Substitutions in a minibinder against an archaeal DUF1320 protein

The surface this binder covers is mostly helical, a strip of alanine, valine and leucine side chains bordered by acidic residues and arginines. It belongs to a DUF1320 domain-containing protein from a Nitrososphaeria archaeon, and the binder is a 74-residue miniprotein. Every structure here is modelled, and every binding outcome is a prediction drawn from those models rather than a measurement.

Target sequence: MYGSVEEVKVRLGMDVNDPTHDRTIVSFIEEADALIDAVLEANGIRTPLEDPPGRVRKLSSTIASLLFVAWRSQRRDDVVTYLRSVREELRAFAEDLRSRAGIELTGETD

Starting binder sequence: MRLSEENRRIVERFLRRFGREVFRELRRRRRAGEISAERAREEADVILAFVEAVLGEGHELYRIYKREKEEILA

Structure prediction before any mutation:
């Protein structure tokens, strides 16, 4: 799980000690992580990430919080806009990883 | 590399549920004159880009949503 229930609660303005929405929040984090993994796999990155960097953890918690709000409010405009930026950010992240892997694996071929 | 079967199922269910509602609202707003063609195209394209990247252009959701986009913008 890349995101955290605690971080989602903080983003939503909830009391982190209130467990009322924990199952629902976990379900949205699972959707967020599946979306992240799917974009990463499409860009050649093996998933799940064993040690996800902060930018990936933040994306997971942010997507999950927006999905929670969209579910409660039935507003979807903000989610659609954010998913566009997530796709762009994960593509850039994947390119960075491939660039570093290319440097480590090949010193002869350009 | 292939997405796990569980994650693929989660993503497909999400895109079917969420995308259906997005396109339903786009059609309503276009009919009502509440959204420009350009804005509607932008939102439709986000959903289509996710479907393409995750499920592929050969997936039924891609064909369904592409037809809906074309009808909404016609």

The binder lays two helices across the strip. From the first, Ile10, Val11 and Phe14 cover the region around target Glu31, Ala34 and Leu35, while Phe18 and Val22 meet target Val80. From the second, Val46 and Phe50 lie against target Leu83 and its neighbours. Each round makes substitutions in the working design, the best so far, which to begin with is this sequence.

Round 1 looks at Val46Trp/Phe50Ile, and the prediction is much weaker binding. Binder Val46 normally sits against target Val80, Leu83 and Arg84, and Phe50 against target Leu35, Val39, Leu83 and Arg87. The variant cannot be placed reliably. Crowding at 46 and a gap at 50 are both plausible, but we cannot separate them.

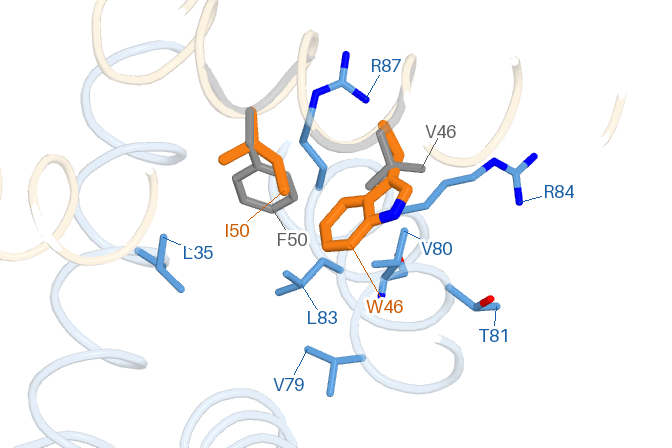
Val46Trp/Phe50Ile laid onto the earlier pose near target Leu35, Val80, Leu83 and Arg87, with old side chains gray, new ones orange and target residues blue. The close-ups each come from a single predicted structure, whose polar contacts are dashed; the text counts only contacts that most of the models share.

If you make Leu3Glu/Glu43Asp, as round 2 does, predicted binding drops sharply, and no dependable pose emerges. Binder Leu3 rests on target Asp37 and Ala38, so a glutamate there may be repelled. Binder Glu43 touches target Val80 close to Asp77, and aspartate shortens the side chain while keeping that like charge.

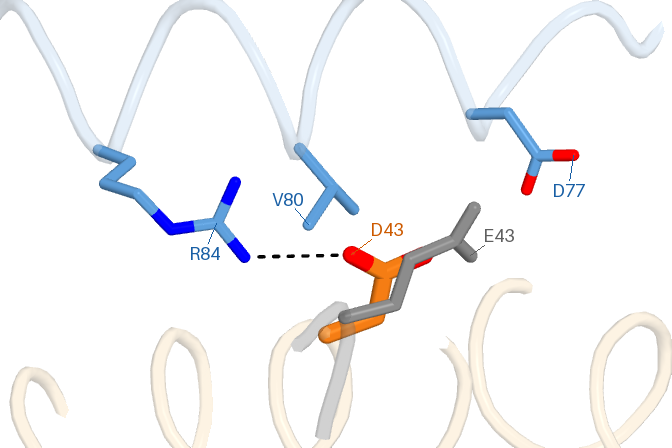
Glu43Asp beside target Asp77, Val80 and Arg84.

The short version for round 3, Leu3Pro/Val22Leu, is much worse predicted binding. Leucine at binder 22 adds target Arg76 and Val79 to valine's contact with Val80, but Pro3 leaves target Asp37 and Ala38 and only grazes Glu41. The binder shifts, and its Asn7 loses hold of target Ala34 and Asp37. The losses near the binder's N-terminus seem to outweigh the gains.

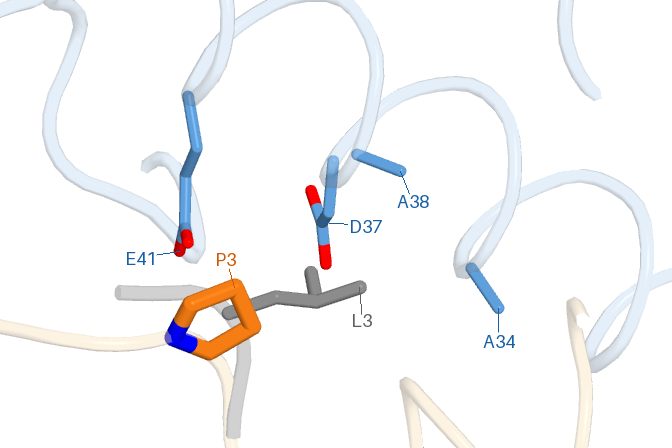
Leu3Pro near target Ala34, Asp37, Ala38 and Glu41.

Round 4 assesses Phe14Lys, which is predicted to fall far short of the working design. The binder's ring lies against target Glu31, Leu35 and Leu67, and with lysine the complex has no convincing arrangement. Pairing with Glu31 is conceivable, but burying a charge beside the leucines probably costs too much.

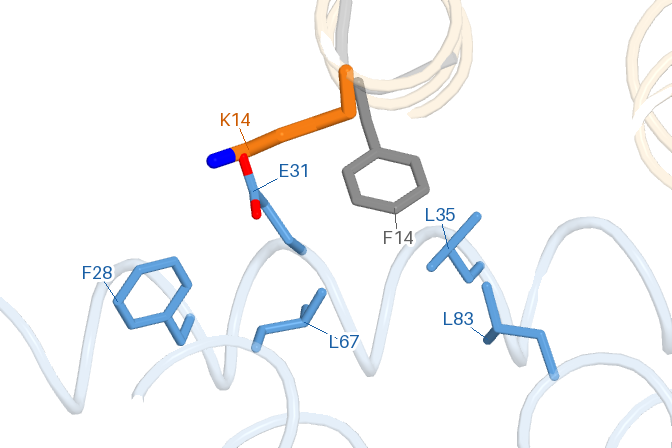
Phe14Lys laid onto the earlier pose among target Phe28, Glu31, Leu35, Leu67 and Leu83.

Round 5 tries Asn7Ala/Ile47Val, and the predicted call is greatly reduced binding. Binder Asn7 touches target Ala34 and hydrogen bonds to Asp37, whereas binder Ile47 has no consistent target partner. The variant's placement is uncertain, so the cause could be the missing hydrogen bond, altered packing within the binder, or both.

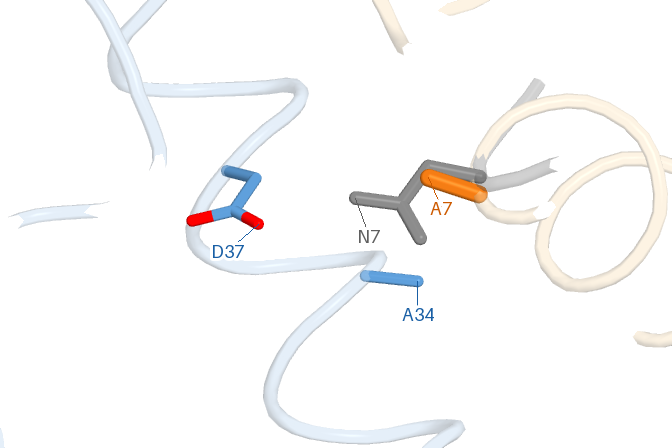
Asn7Ala opposite target Ala34 and Asp37.

Make Ala53Met in round 6, and predicted binding rises substantially. The binder's alanine only brushes target Ala42, while methionine reaches across Ala38, Val39 and Ala42. Covering this nonpolar patch apparently more than repays the loss of binder Arg29's salt bridge to target Asp77 and binder Val54's contact with target Ala38. Met53 enters the working design.

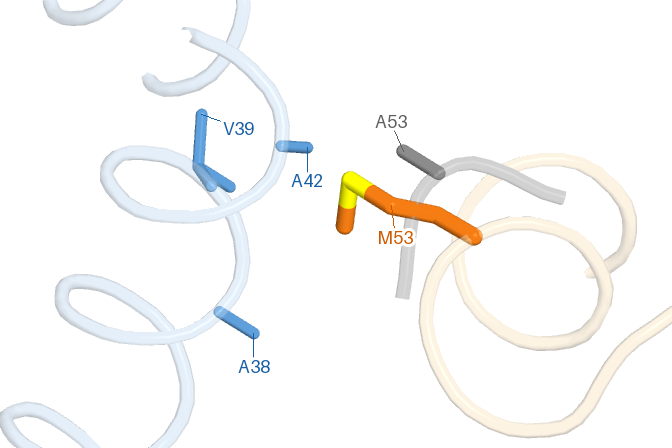
Ala53Met alongside target Ala38, Val39 and Ala42.

For round 7, Asn7Lys/Phe50Tyr, the short answer is better predicted binding. Binder Lys7 stays against target Ala34 and turns the hydrogen bond with Asp37 into a salt bridge. Binder Tyr50 keeps the old ring's contacts and adds a hydrogen bond to the backbone of target Leu83. Either could account for the gain, and both are carried forward.

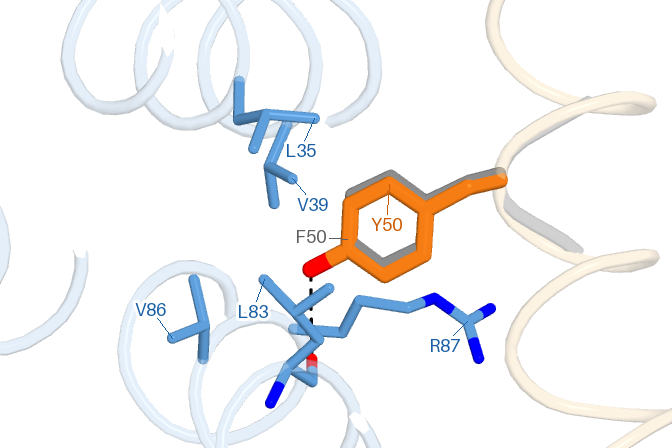
Phe50Tyr among target Leu35, Val39, Leu83, Val86 and Arg87.

Phe18Val, assessed in round 8, is predicted to underperform the working design. Binder Phe18 spans target Arg76, Val79 and Val80, but valine scarcely reaches Val79, and binder Arg39 also loses a hydrogen bond to target Thr81. Valine is probably too short for the gap, and Phe18 stays.

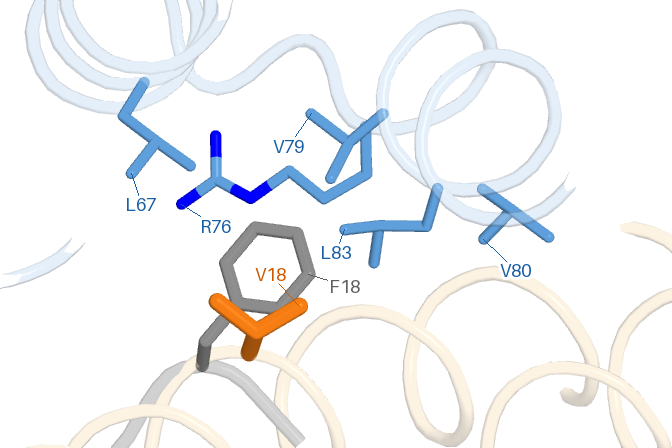
Phe18Val near target Leu67, Arg76, Val79 and Val80.

Round 9 looks at Glu25Asp/Glu43Leu, and the prediction is enhanced binding. Binder Leu43 touches target Val80 as the glutamate did, plausibly offering a better nonpolar match. Binder position 25 goes from no regular contact to placing an aspartate near target Asp77, which hardly looks helpful. Neither is tested alone, and both join the working design.

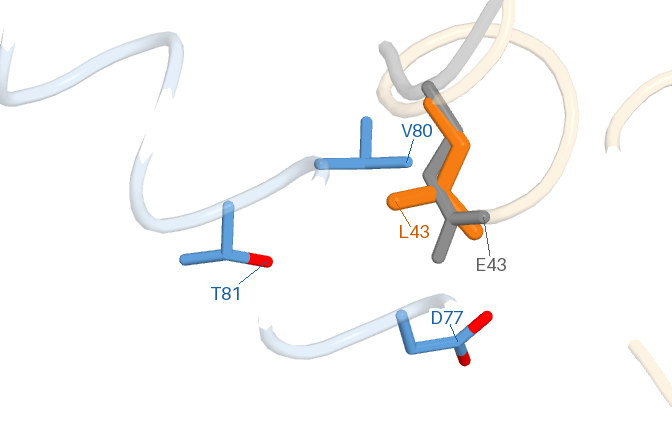
Glu43Leu beside target Asp77, Val80 and Thr81.

If you make Met1Ser/Met53Ile in round 10, predicted binding stays about level. Binder position 1 trades its present contact with target Arg46 for a hydrogen bond to Glu41. Binder Met53 now lies on target Val39 and Ala42, and isoleucine meets Ala38 and Arg87 instead. These look like even exchanges, and the working design is unchanged.

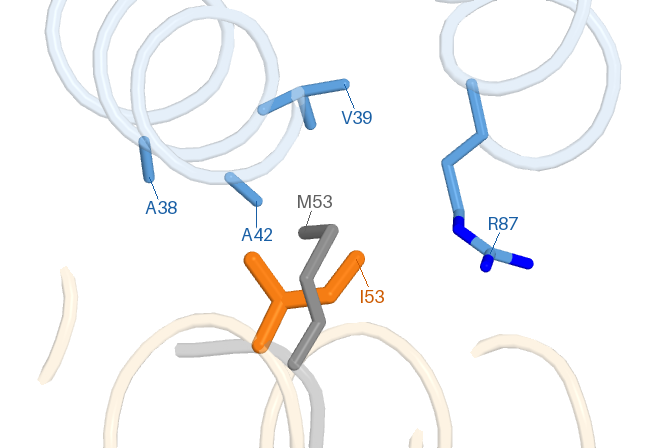
Met53Ile with target Ala38, Val39, Ala42 and Arg87.

The short version for round 11, Leu3Asn/Tyr50Glu, is worse predicted binding. Binder Asn3 gives up leucine's contacts with target Asp37, Ala38 and Glu41. Binder Glu50 forms a salt bridge to target Arg87 but loses the ring's packing and backbone hydrogen bond. Further salt bridges appear elsewhere, yet they seem a poor replacement for nonpolar contact.

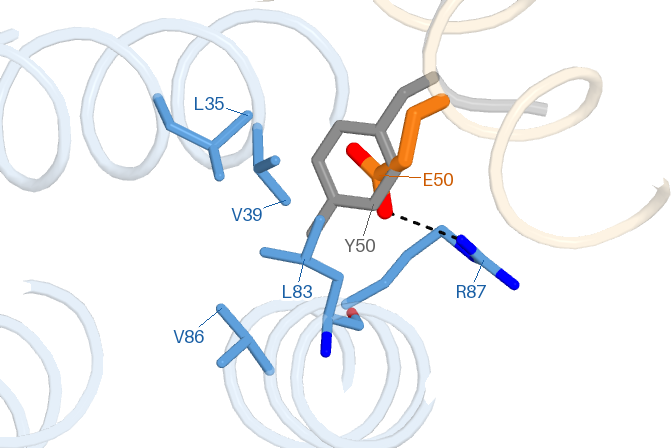
Tyr50Glu among target Leu35, Val39, Leu83 and Arg87.

Round 12 assesses Leu3Tyr/Phe14Val, and the modelled binder trails the working design by a wide margin. Its Tyr3 finds no lasting partner in place of leucine's. Its Val14 keeps target Glu31 but loses Leu35, Leu67 and Leu83, all of which Phe14 now touches. Uncovering those leucines is a likely cause, though position 3 may contribute.

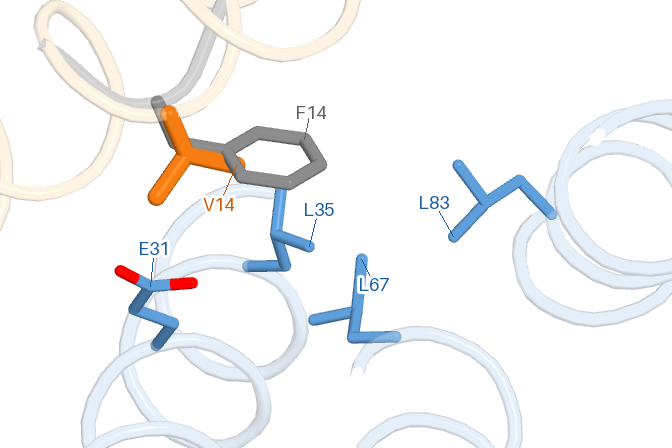
Phe14Val facing target Glu31, Leu35, Leu67 and Leu83.

Round 13 tries Glu21Trp/Tyr50Trp, and the predicted call is reduced binding. Binder Trp21 spreads over target Ala70, Gln74 and Arg76, giving up a salt bridge to Arg76 that binder Asp25 takes over. Binder Trp50 retains tyrosine's interactions and adds target Val86. Although binder Phe18 loses target Leu67, the contacts do not readily explain the decline.

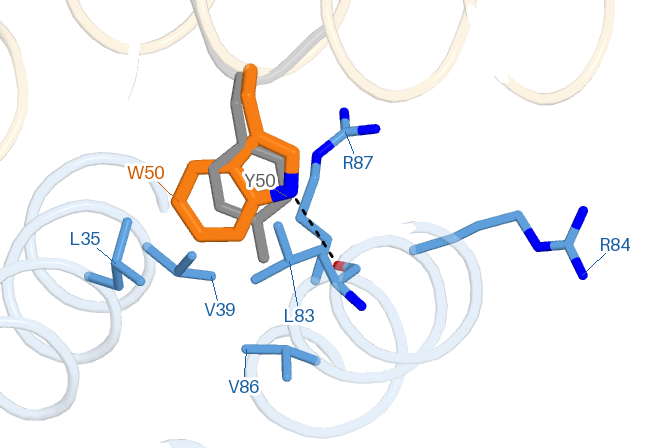
Tyr50Trp among target Leu35, Val39, Leu83, Val86 and Arg87.

With Arg17Tyr/Met53Thr in round 14, predicted binding more or less stays put. Binder position 17 loses its salt bridge to target Glu31, and Thr53 exchanges contact with target Val39 and Ala42 for a hydrogen bond to Arg87. Binder Ala49 and Tyr50 also gain interactions with that arginine, which may compensate. Neither substitution is kept.

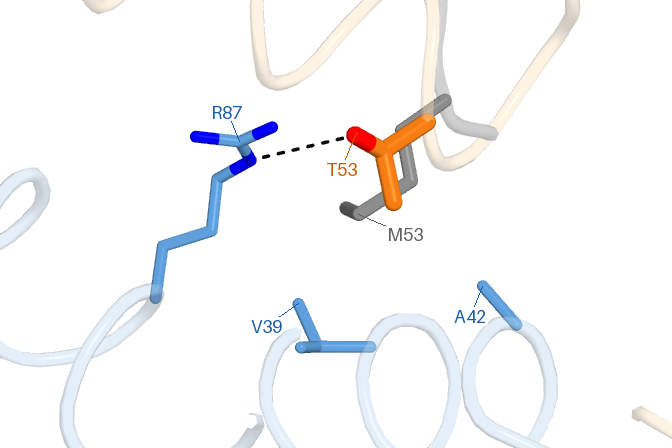
Met53Thr near target Val39, Ala42 and Arg87.

For round 15, Glu21Gln, the short answer is essentially no predicted change. The binder's glutamine still lies against target Arg76, with a hydrogen bond replacing the salt bridge. The charge therefore appears dispensable, though the working design retains Glu21.

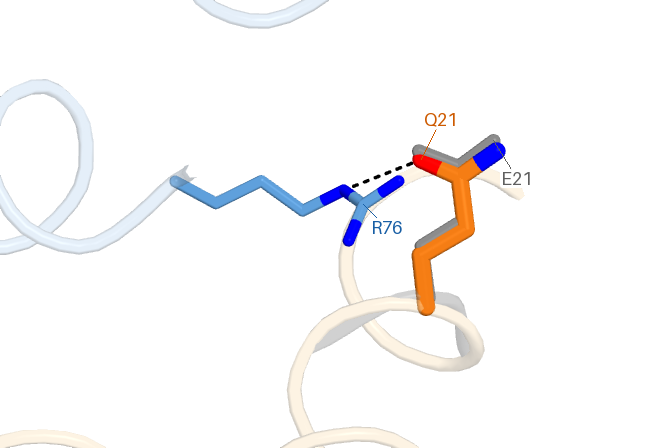
Glu21Gln beside target Arg76.

Phe14His, assessed in round 16, is predicted to do far worse than the working design. Binder His14 hydrogen bonds to target Glu31 and still touches Leu35 and Leu67, but loses Leu83. Binder Phe18 also moves from target Leu67, Arg76 and Val80 to Ala70, Trp71 and Leu83. A smaller, polar ring seems ill suited to this site, consistent with the lysine and valine variants.

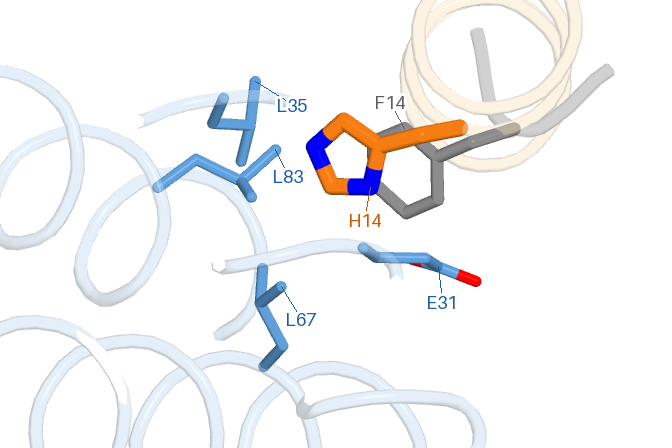
Phe14His facing target Glu31, Leu35, Leu67 and Leu83.

Round 17 looks at Glu21Gln/Tyr50Glu, and the prediction is weaker binding. Binder Gln21 again hydrogen bonds to target Arg76, while Glu50 only skims target Leu35, Leu83 and Arg87. Binder Phe14 and Val46 also let go of Leu83. Since Glu21Gln alone is about neutral, the loss most likely comes from replacing the tyrosine.

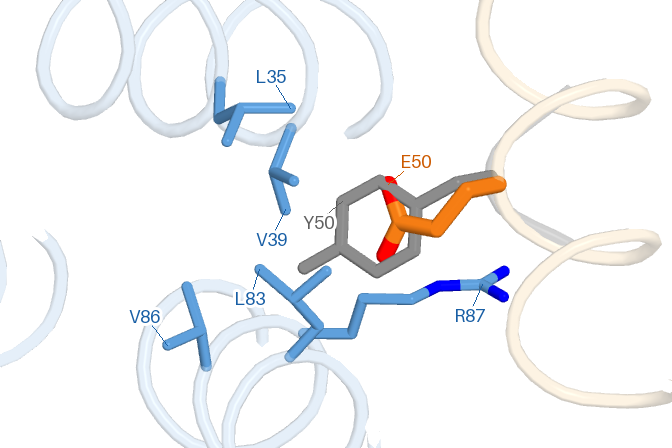
Tyr50Glu with target Leu35, Val39, Leu83, Val86 and Arg87.

If you make Lys7His/Tyr50Asp in round 18, predicted binding goes down. Binder His7 leaves target Ala34 and holds Asp37 by a hydrogen bond in place of the salt bridge. Binder Asp50 pairs with target Arg87 but abandons the ring's nonpolar partners, and binder Phe14 loses target Leu35 and Leu83. This resembles the Glu50 variants, although His7 may share responsibility.

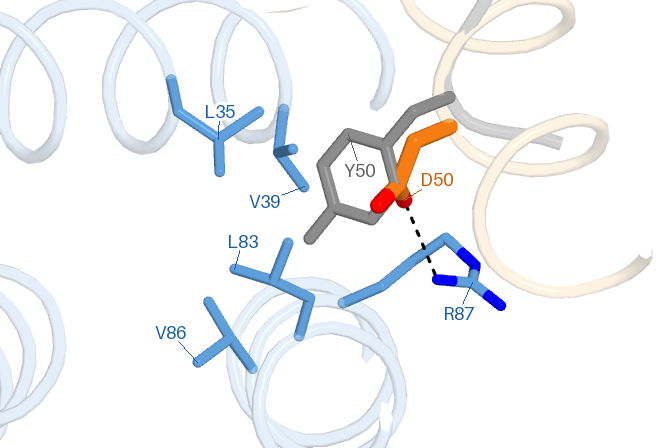
Tyr50Asp among target Leu35, Val39, Leu83 and Arg87.

The short version for round 19, Met1Ser/Ala49Asp, is about the same predicted binding. Binder Ser1 again swaps target Arg46 for a hydrogen bond to Glu41, and binder Asp49 turns a glancing contact with target Arg87 into a salt bridge. Such pairs at the rim may gain little over contact with water, and neither substitution is adopted.

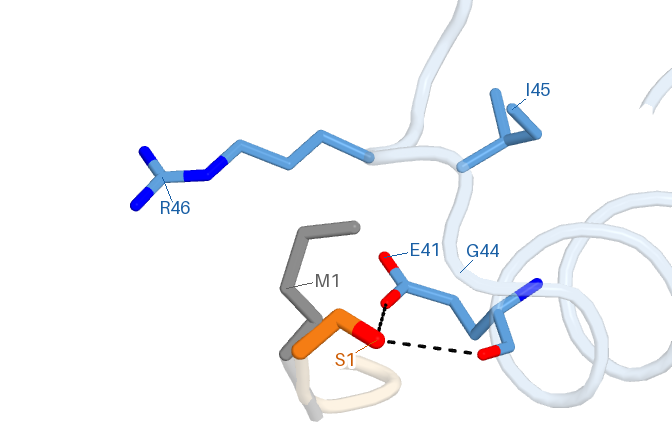
Met1Ser near target Glu41, Gly44, Ile45 and Arg46.

The best design overall carries Asn7Lys/Glu25Asp/Glu43Leu/Phe50Tyr/Ala53Met. Its interface is modelled with confidence, and it is predicted to bind far better than the start.

Final binder sequence: MRLSEEKRRIVERFLRRFGREVFRDLRRRRRAGEISAERARELADVILAYVEMVLGEGHELYRIYKREKEEILA

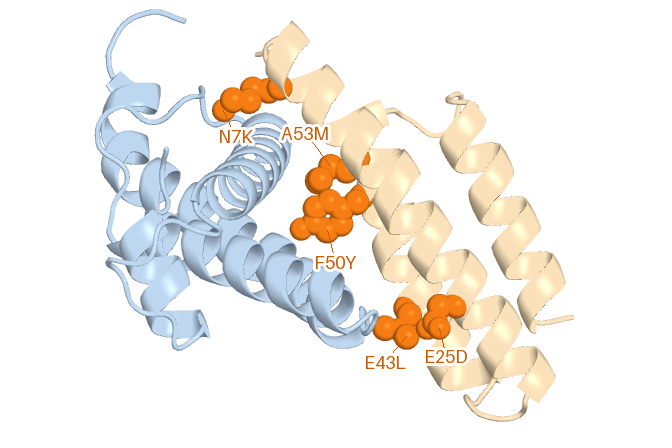
The final complex, with the target pale blue, the binder pale orange and side chains that differ from the start as orange spheres.

The predictions favor a binder that covers the target's nonpolar strip with aromatic rings. That means phenylalanine at binder 14 against target Leu35, Leu67 and Leu83, phenylalanine at 18 over target Val79 and Val80, and tyrosine at 50, whose hydroxyl can reach the backbone of target Leu83. At binder 53, methionine extends the coverage to target Val39 and Ala42 and is strongly preferred to alanine, though variants with isoleucine or threonine hold level. On the evidence of paired substitutions only, the models also favor lysine at 7 opposite target Asp37, leucine at 43 beside target Val80, and keeping binder Leu3 and Val46.

They argue against small or polar residues at binder 14, valine at 18, and acids at 50, even when these pair with target Arg87. Bulk alone is no remedy, since both variants with added tryptophan lose ground. Binder positions 1, 17, 21 and 49 look more forgiving, and polar contacts there appear to matter less to predicted binding than keeping the nonpolar centre closely covered.